The target was the chemotaxis phosphatase CheX from Anaerosporobacter.

Target sequence: MNQLTLDVGELFINIYKEVTAYLSCVELKDVLPFEVEGDCISGRIETKPDAPYDLVLFCCMSQELAKQIVNDMSNGNVSSQEDIIIYIKEYINIASGRAVSTINNHIGKSARFCIPEVQNGKLDIGATDRYESYASVFFRSEYGEMILKVAYTINCCLKLTDRV

Starting nanobody, numbered sequentially rather than by an antibody scheme: EVQLVESGGGLVQPGGSLTLSCAASGSTFSTYTMAWYRQAPGKKRELVAGISSGGRTEYMDSVKGRFTISRDNAKNSVYLQMNSLRAEDTAVYYCAAYNEYSPFEWYWGQGTLVTVSS

Computed backbone of the complex, before any changes:
Amino acid sequence: MNQLTLDVGELFINIYKEVTAYLSCVELKDVLPFEVEGDCISGRIETKPDAPYDLVLFCCMSQELAKQIVNDMSNGNVSSQEDIIIYIKEYINIASGRAVSTINNHIGKSARFCIPEVQNGKLDIGATDRYESYASVFFRSEYGEMILKVAYTINCCLKLTDRV
Amino acid sequence: EVQLVESGGGLVQPGGSLTLSCAASGSTFSTYTMAWYRQAPGKKRELVAGISSGGRTEYMDSVKGRFTISRDNAKNSVYLQMNSLRAEDTAVYYCAAYNEYSPFEWYWGQGTLVTVSS
Repeated sequence: MNQLTLDVGELFINIYKEVTAYLSCVELKDVLPFEVEGDCISGRIETKPDAPYDLVLFCCMSQELAKQIVNDMSNGNVSSQEDIIIYIKEYINIASGRAVSTINNHIGKSARFCIPEVQNGKLDIGATDRYESYASVFFRSEYGEMILKVAYTINCCLKLTDRV
Repeated sequence: EVQLVESGGGLVQPGGSLTLSCAASGSTFSTYTMAWYRQAPGKKRELVAGISSGGRTEYMDSVKGRFTISRDNAKNSVYLQMNSLRAEDTAVYYCAAYNEYSPFEWYWGQGTLVTVSS
């Protein structure tokens, strides 16, 4: 009876791999959970307050990985940390926007994201116990590591095609 | 919330073997990804091996073929079999747990010391 359940973890794995390979030469490999050590850059993107469902994504990646993605996105034309933050906002927006579009099509609702927030260092995730569901995704690459943490409350039955 | 207690550390000669154990109490152990980390003096803590709730395993390159992680859900326990030990394996070994389907937190044990020396 779970064949219509959306696997949000697998969705974000596949989309982030695809988008990263499209925007850069970086290959992400999904791995077992780990904790990030050292310097990172973090982002948050969340659905708008009036969206028909709630989803927040936190992204944390090593600074070296962020720099490589941005270098590839800009064809080597970015060197300041301020510009790296701008490009990482765009990267998160592209990948997570595609994920939300996929979710929207699957459940017949139309949520949109607010503008991403991105900063150097780890982001305080805060309390996430108000959400009903969670997914975590862990990536390694030649240039460093990335973690996605997704909390969401979709509050709908999936299409019940296997019950008809 | 889960609490983790490691055991089995000690002094061992190069080429020897040692089995670390980690006993978990509290929440549902079977839904956690379990891992062993280690930290040598003056170095960053590093992931040694992990095992998912479904039994998928991963290892750092330097321990592949020498170390084996396993779990026994009936005993709420995870193990690290360490063979062909080398001096560079000397570290405090920590058991860690992560629930991928619940709030994003790691739980850590207190650590057990492994010393590989003549």

All structures and effects on binding were predicted computationally, and none was measured.

## Trial 1: G50S

The first substitution, G50S, replaced a glycine in the binder's CDR2 that only grazed target Leu32. The binder bearing it was predicted to perform like the starting design, which remained the parent, the best design so far. Ser50 and nearby binder Ser52 both settled against Leu32, but this extra contact apparently added little.

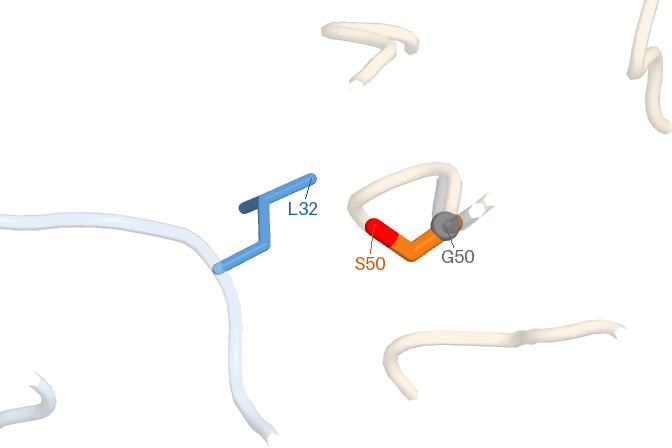
G50S beside target Leu32, with the old side chain in gray, the new one in orange and target residues in blue. Dashes in these pictures mark polar contacts in a single prediction; the text follows the consensus of the predictions, so the two can differ.

## Trial 2: T33V

In CDR1, Thr33 rested against target Pro33, and T33V exchanged its hydroxyl for a methyl group. Predicted binding held, and the parent was kept. Valine preserved the proline contact, suggesting that the hydroxyl was dispensable.

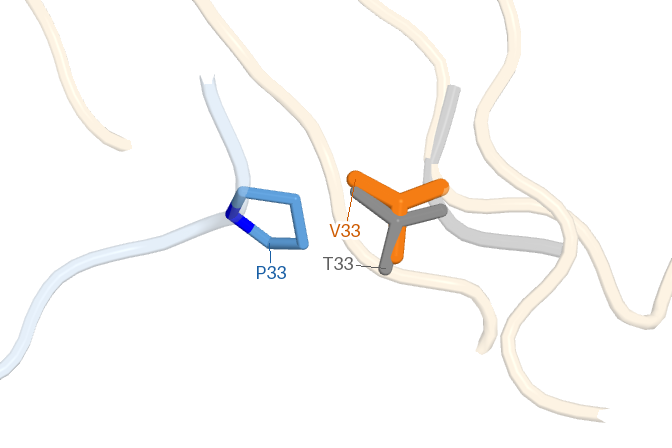
T33V beside target Pro33.

## Trial 3: R56N

R56N shortened a CDR2 arginine that lay against target Leu32. The variant was expected to lose affinity and was set aside. Asn56 scarcely reached the leucine, so the long aliphatic stem of arginine probably supplied packing that a short amide could not.

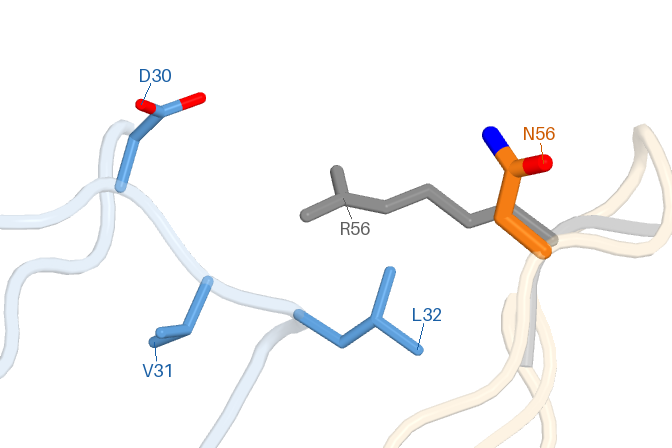
R56N with target Asp30, Val31 and Leu32.

## Trial 4: P103Q

P103Q placed glutamine in CDR3, where proline had contacted target Tyr134. The substitution made modelled binding stronger and was carried forward. Gln103 lay against target Asp129 instead. A longer, polar side chain may have suited this acidic loop residue, although releasing proline's constraint on the backbone could also have helped.

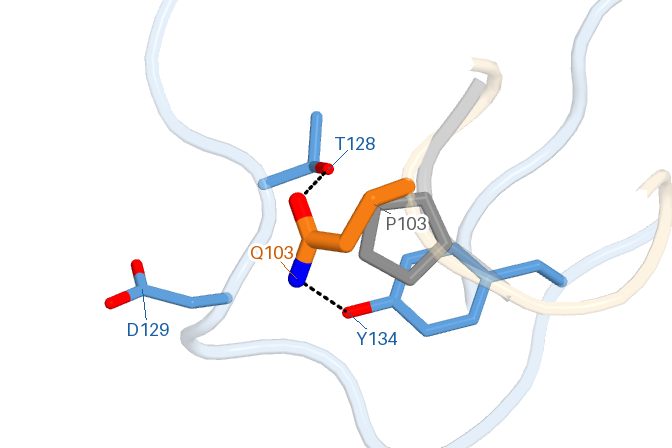
P103Q with target Thr128, Asp129 and Tyr134.

## Trial 5: W106M

W106M substituted methionine for the CDR3 tryptophan that covered target Pro33, Phe34 and Glu35. Owing to this change, the predicted complex weakened greatly, and Trp106 was retained. The variant could not be placed reliably on the target. A thin, flexible side chain probably could not replace the broad indole surface along this loop.

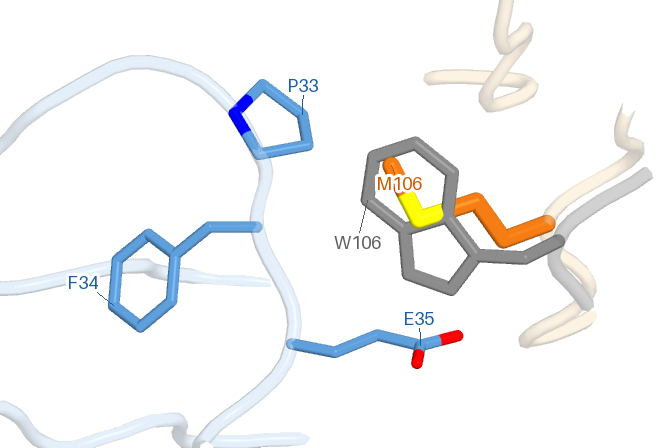
W106M with target Pro33, Phe34 and Glu35.

## Trial 6: G50T

G50T introduced threonine at the CDR2 glycine on the fringe of target Leu32. In the prediction, this binder fell far short of the parent and was discarded. No dependable binding geometry emerged. Since serine had been tolerated in the earlier parent, the site may have had room for a small side chain but not a β-branched one.

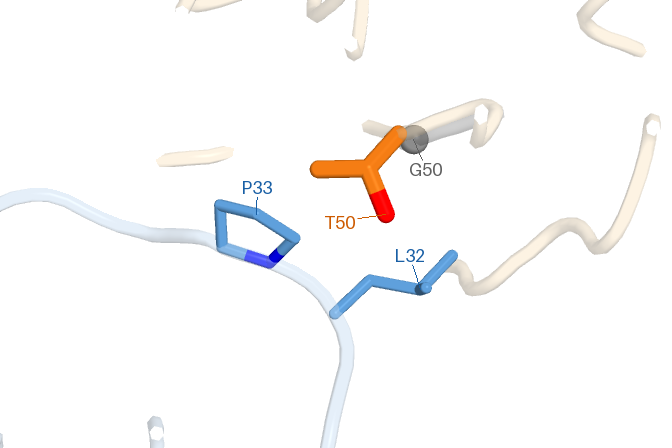
G50T with target Leu32 and Pro33.

## Trial 7: E58Y

E58Y replaced a CDR2 glutamate that contacted target Val31 and Leu32 and hydrogen-bonded to the Leu32 backbone. Computed binding worsened sharply, so Glu58 stayed. The variant's position on the target was uncertain, but a bulky phenol plausibly failed to reproduce the glutamate's fit and hydrogen bond.

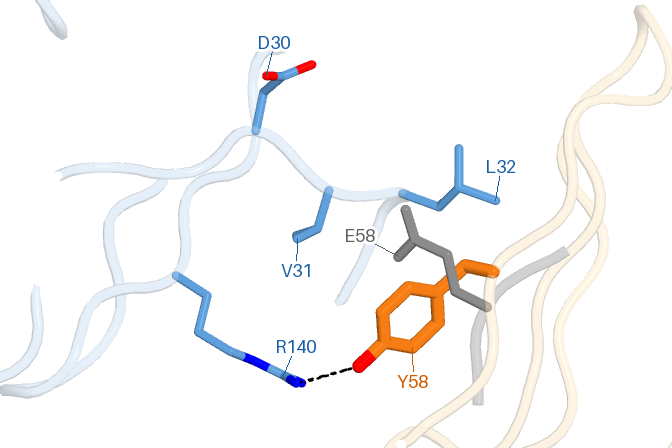
E58Y with target Asp30, Val31, Leu32 and Arg140.

## Trial 8: T57I

T57I enlarged a CDR2 residue that made only marginal contact with target Leu32. The variant was expected to keep the parent's affinity and was not adopted. Ile57 remained just as peripheral. Binder Arg56 gained a salt bridge to target Asp30 and a hydrogen bond to its backbone, but the cost of stripping water from these groups may have offset any benefit.

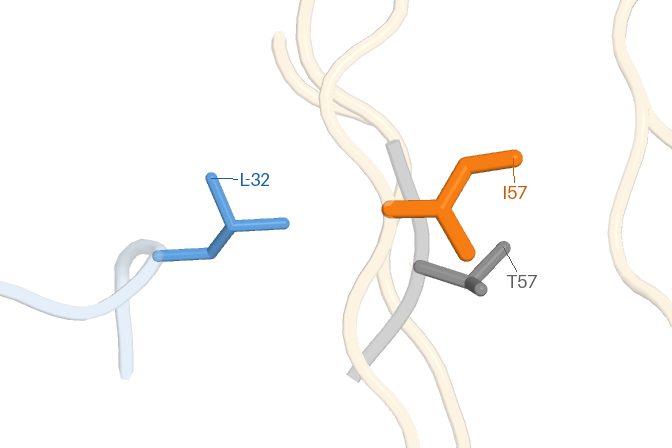
T57I beside target Leu32.

## Trial 9: Y98L

Y98L removed a CDR3 tyrosine that nestled against target Pro33, Ser136 and Phe138 and hydrogen-bonded to Ser136. It made predicted binding much weaker, and the parent stood. The variant gave no trustworthy model of the complex. Leucine lacks both the aromatic ring and the hydroxyl, and either loss could have been responsible.

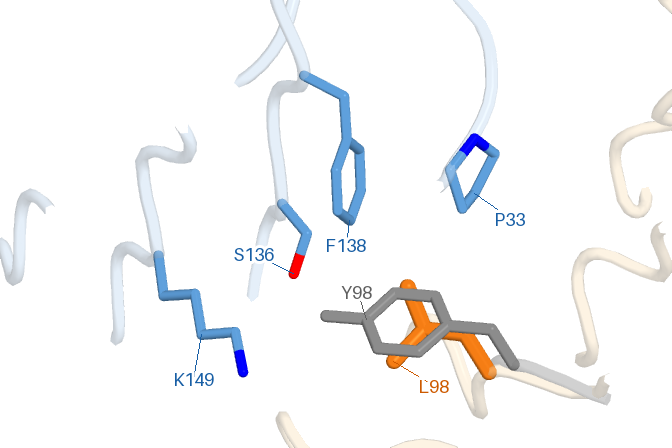
Y98L with target Pro33, Ser136, Phe138 and Lys149.

## Trial 10: S102D

S102D put a negative charge at a CDR3 position that lightly brushed target Tyr134. With this substitution, the modelled complex stayed about as stable as before, and the parent was unchanged. Asp102 also hardly met the target, which probably explained the tolerance. Binder Phe104 picked up a contact with target Thr128 without evident benefit.

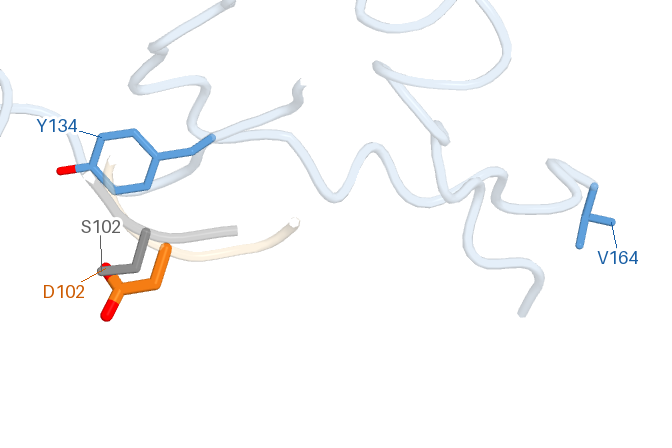
S102D with target Tyr134 and Val164.

## Trial 11: E100R

E100R reversed the charge of a CDR3 residue whose backbone hydrogen-bonded to target Ser136. The resulting binder was predicted to outperform the parent and took its place. Arg100 leaned on target Pro33 and formed a backbone-to-backbone hydrogen bond with Ser136, while binder Phe104 gained contacts with target Ile125 and Thr128. The improvement may have come from a better seated loop, as no new salt bridge appeared.

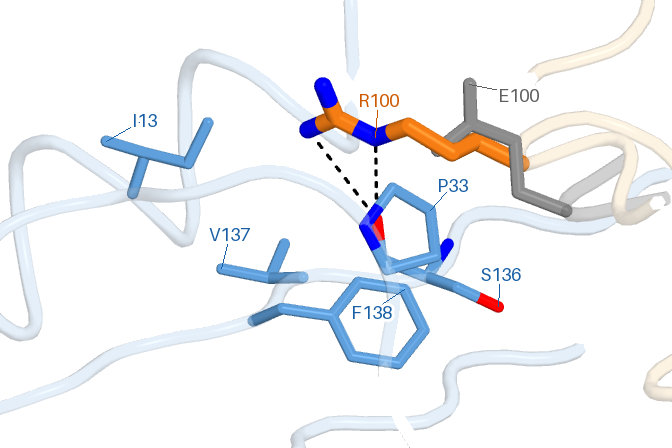
E100R with target Pro33, Ser136, Val137 and Phe138.

## Trial 12: F104W

F104W enlarged the CDR3 phenylalanine that sat among target Ile125, Thr128, Tyr134, Lys149, Val150 and Ala151. Predicted binding worsened, and the substitution was dropped. Trp104 kept those neighbours, reached target Phe58 and hydrogen-bonded to the backbone of target Ala135. Binder Gln103 also gained a hydrogen bond to Tyr134, but binder Arg100 lost its contact with target Pro33. The larger ring may have shifted the loop at a cost that the added contacts did not repay.

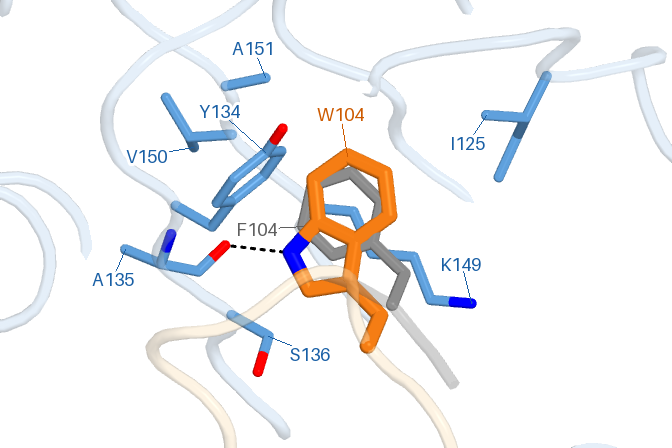
F104W with target Ile125, Tyr134, Ala135, Lys149, Val150 and Ala151.

## Trial 13: R100W

R100W exchanged the CDR3 arginine, which touched target Pro33 and paired with the Ser136 backbone, for tryptophan. The variant was expected to lose much of its affinity, so Arg100 was kept. Its contacts could not be assigned with confidence. Glutamate and arginine, both flexible, had each allowed the hydrogen bond to Ser136, whereas a rigid indole may have obstructed that close approach.

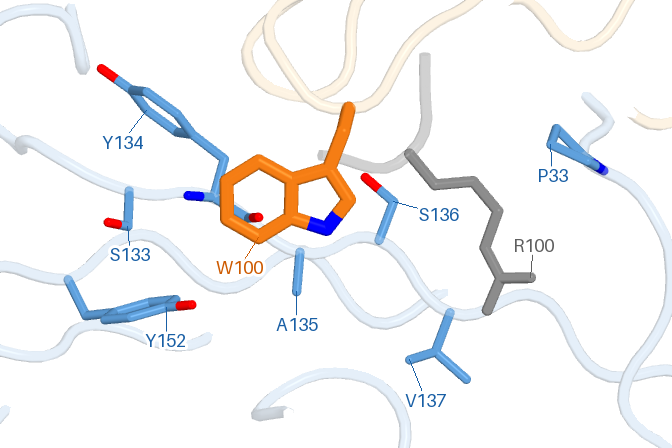
R100W laid onto the parent's pose, with target Pro33, Tyr134, Ala135, Ser136 and Val137.

## Trial 14: F104Y

F104Y added a hydroxyl to the CDR3 ring lodged between target Ile125, Thr128, Tyr134 and Lys149 to Ala151. This made computed binding far weaker, and phenylalanine was retained. Tyr104 hydrogen-bonded to the backbones of Val150 and Ala151 and touched target Ser136, but lost the packing against Ile125, Val150 and Ala151. Binder Arg56 gained a hydrogen bond to the target Asp30 backbone. The new bonds probably could not compensate for burying a polar group and giving up nonpolar contact.

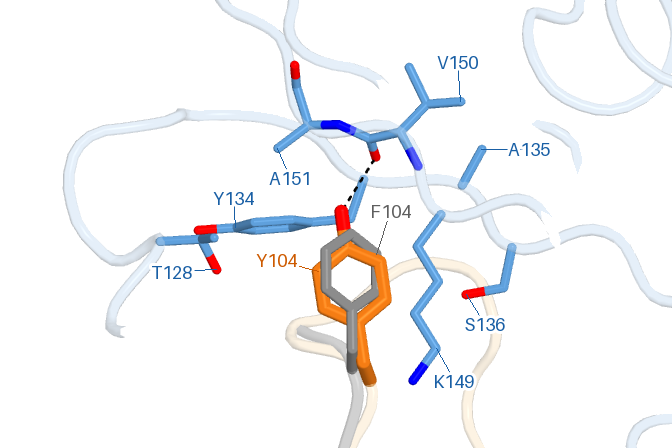
F104Y with target Thr128, Tyr134, Ser136, Lys149, Val150 and Ala151.

## Trial 15: T33D

T33D placed a carboxylate at the CDR1 position that abutted target Pro33. Owing to this substitution, the predicted complex strengthened, and the variant became the parent. Asp33 contacted the same proline as threonine and valine had, so its contacts did not explain the gain.

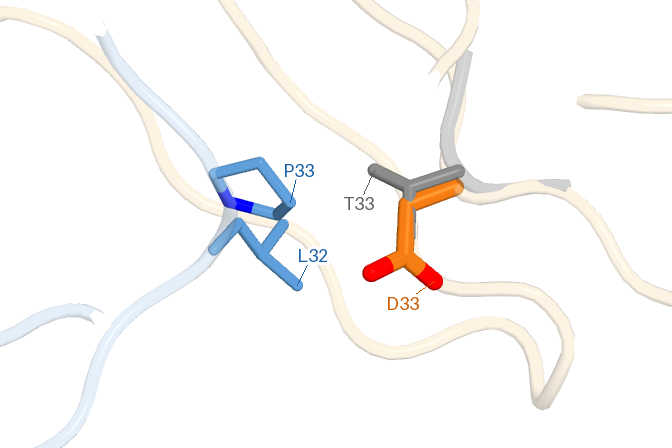
T33D with target Leu32 and Pro33.

## The final design and the target's preferences

The best design combined T33D, E100R and P103Q and was predicted to bind far better than the starting nanobody, with a confidently modelled interface.

Final sequence: EVQLVESGGGLVQPGGSLTLSCAASGSTFSTYDMAWYRQAPGKKRELVAGISSGGRTEYMDSVKGRFTISRDNAKNSVYLQMNSLRAEDTAVYYCAAYNRYSQFEWYWGQGTLVTVSS

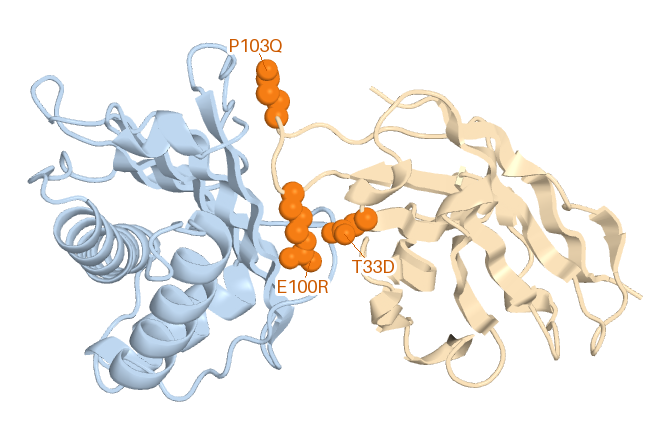
The final complex, with the target in pale blue, the binder in pale orange and the side chains changed by T33D, E100R and P103Q as orange spheres.

The predictions favored a binder that engaged both the target's Val31 to Glu35 loop and the strands bearing Tyr134 to Phe138 and Lys149 to Ala151. CDR3 aromatics carried much of this interface: tyrosine at 98 to bridge target Pro33 and Ser136, phenylalanine at 104 for nonpolar packing against the strands, and tryptophan at 106 to cover the loop. In CDR2, the long side chain of Arg56 and the hydrogen-bonding Glu58 were preferred beside target Leu32. Aspartate at binder position 33, arginine at 100 and glutamine at 103 were the best residues tried at those sites.

The predictions disfavored shortening Arg56, removing the rings at 98 or 106, and making Phe104 larger or more polar, even when hydrogen bonds were gained. They also argued against bulky aromatics at 58 or 100 and threonine at 50, whereas the substitutions at peripheral positions 57 and 102 made little difference.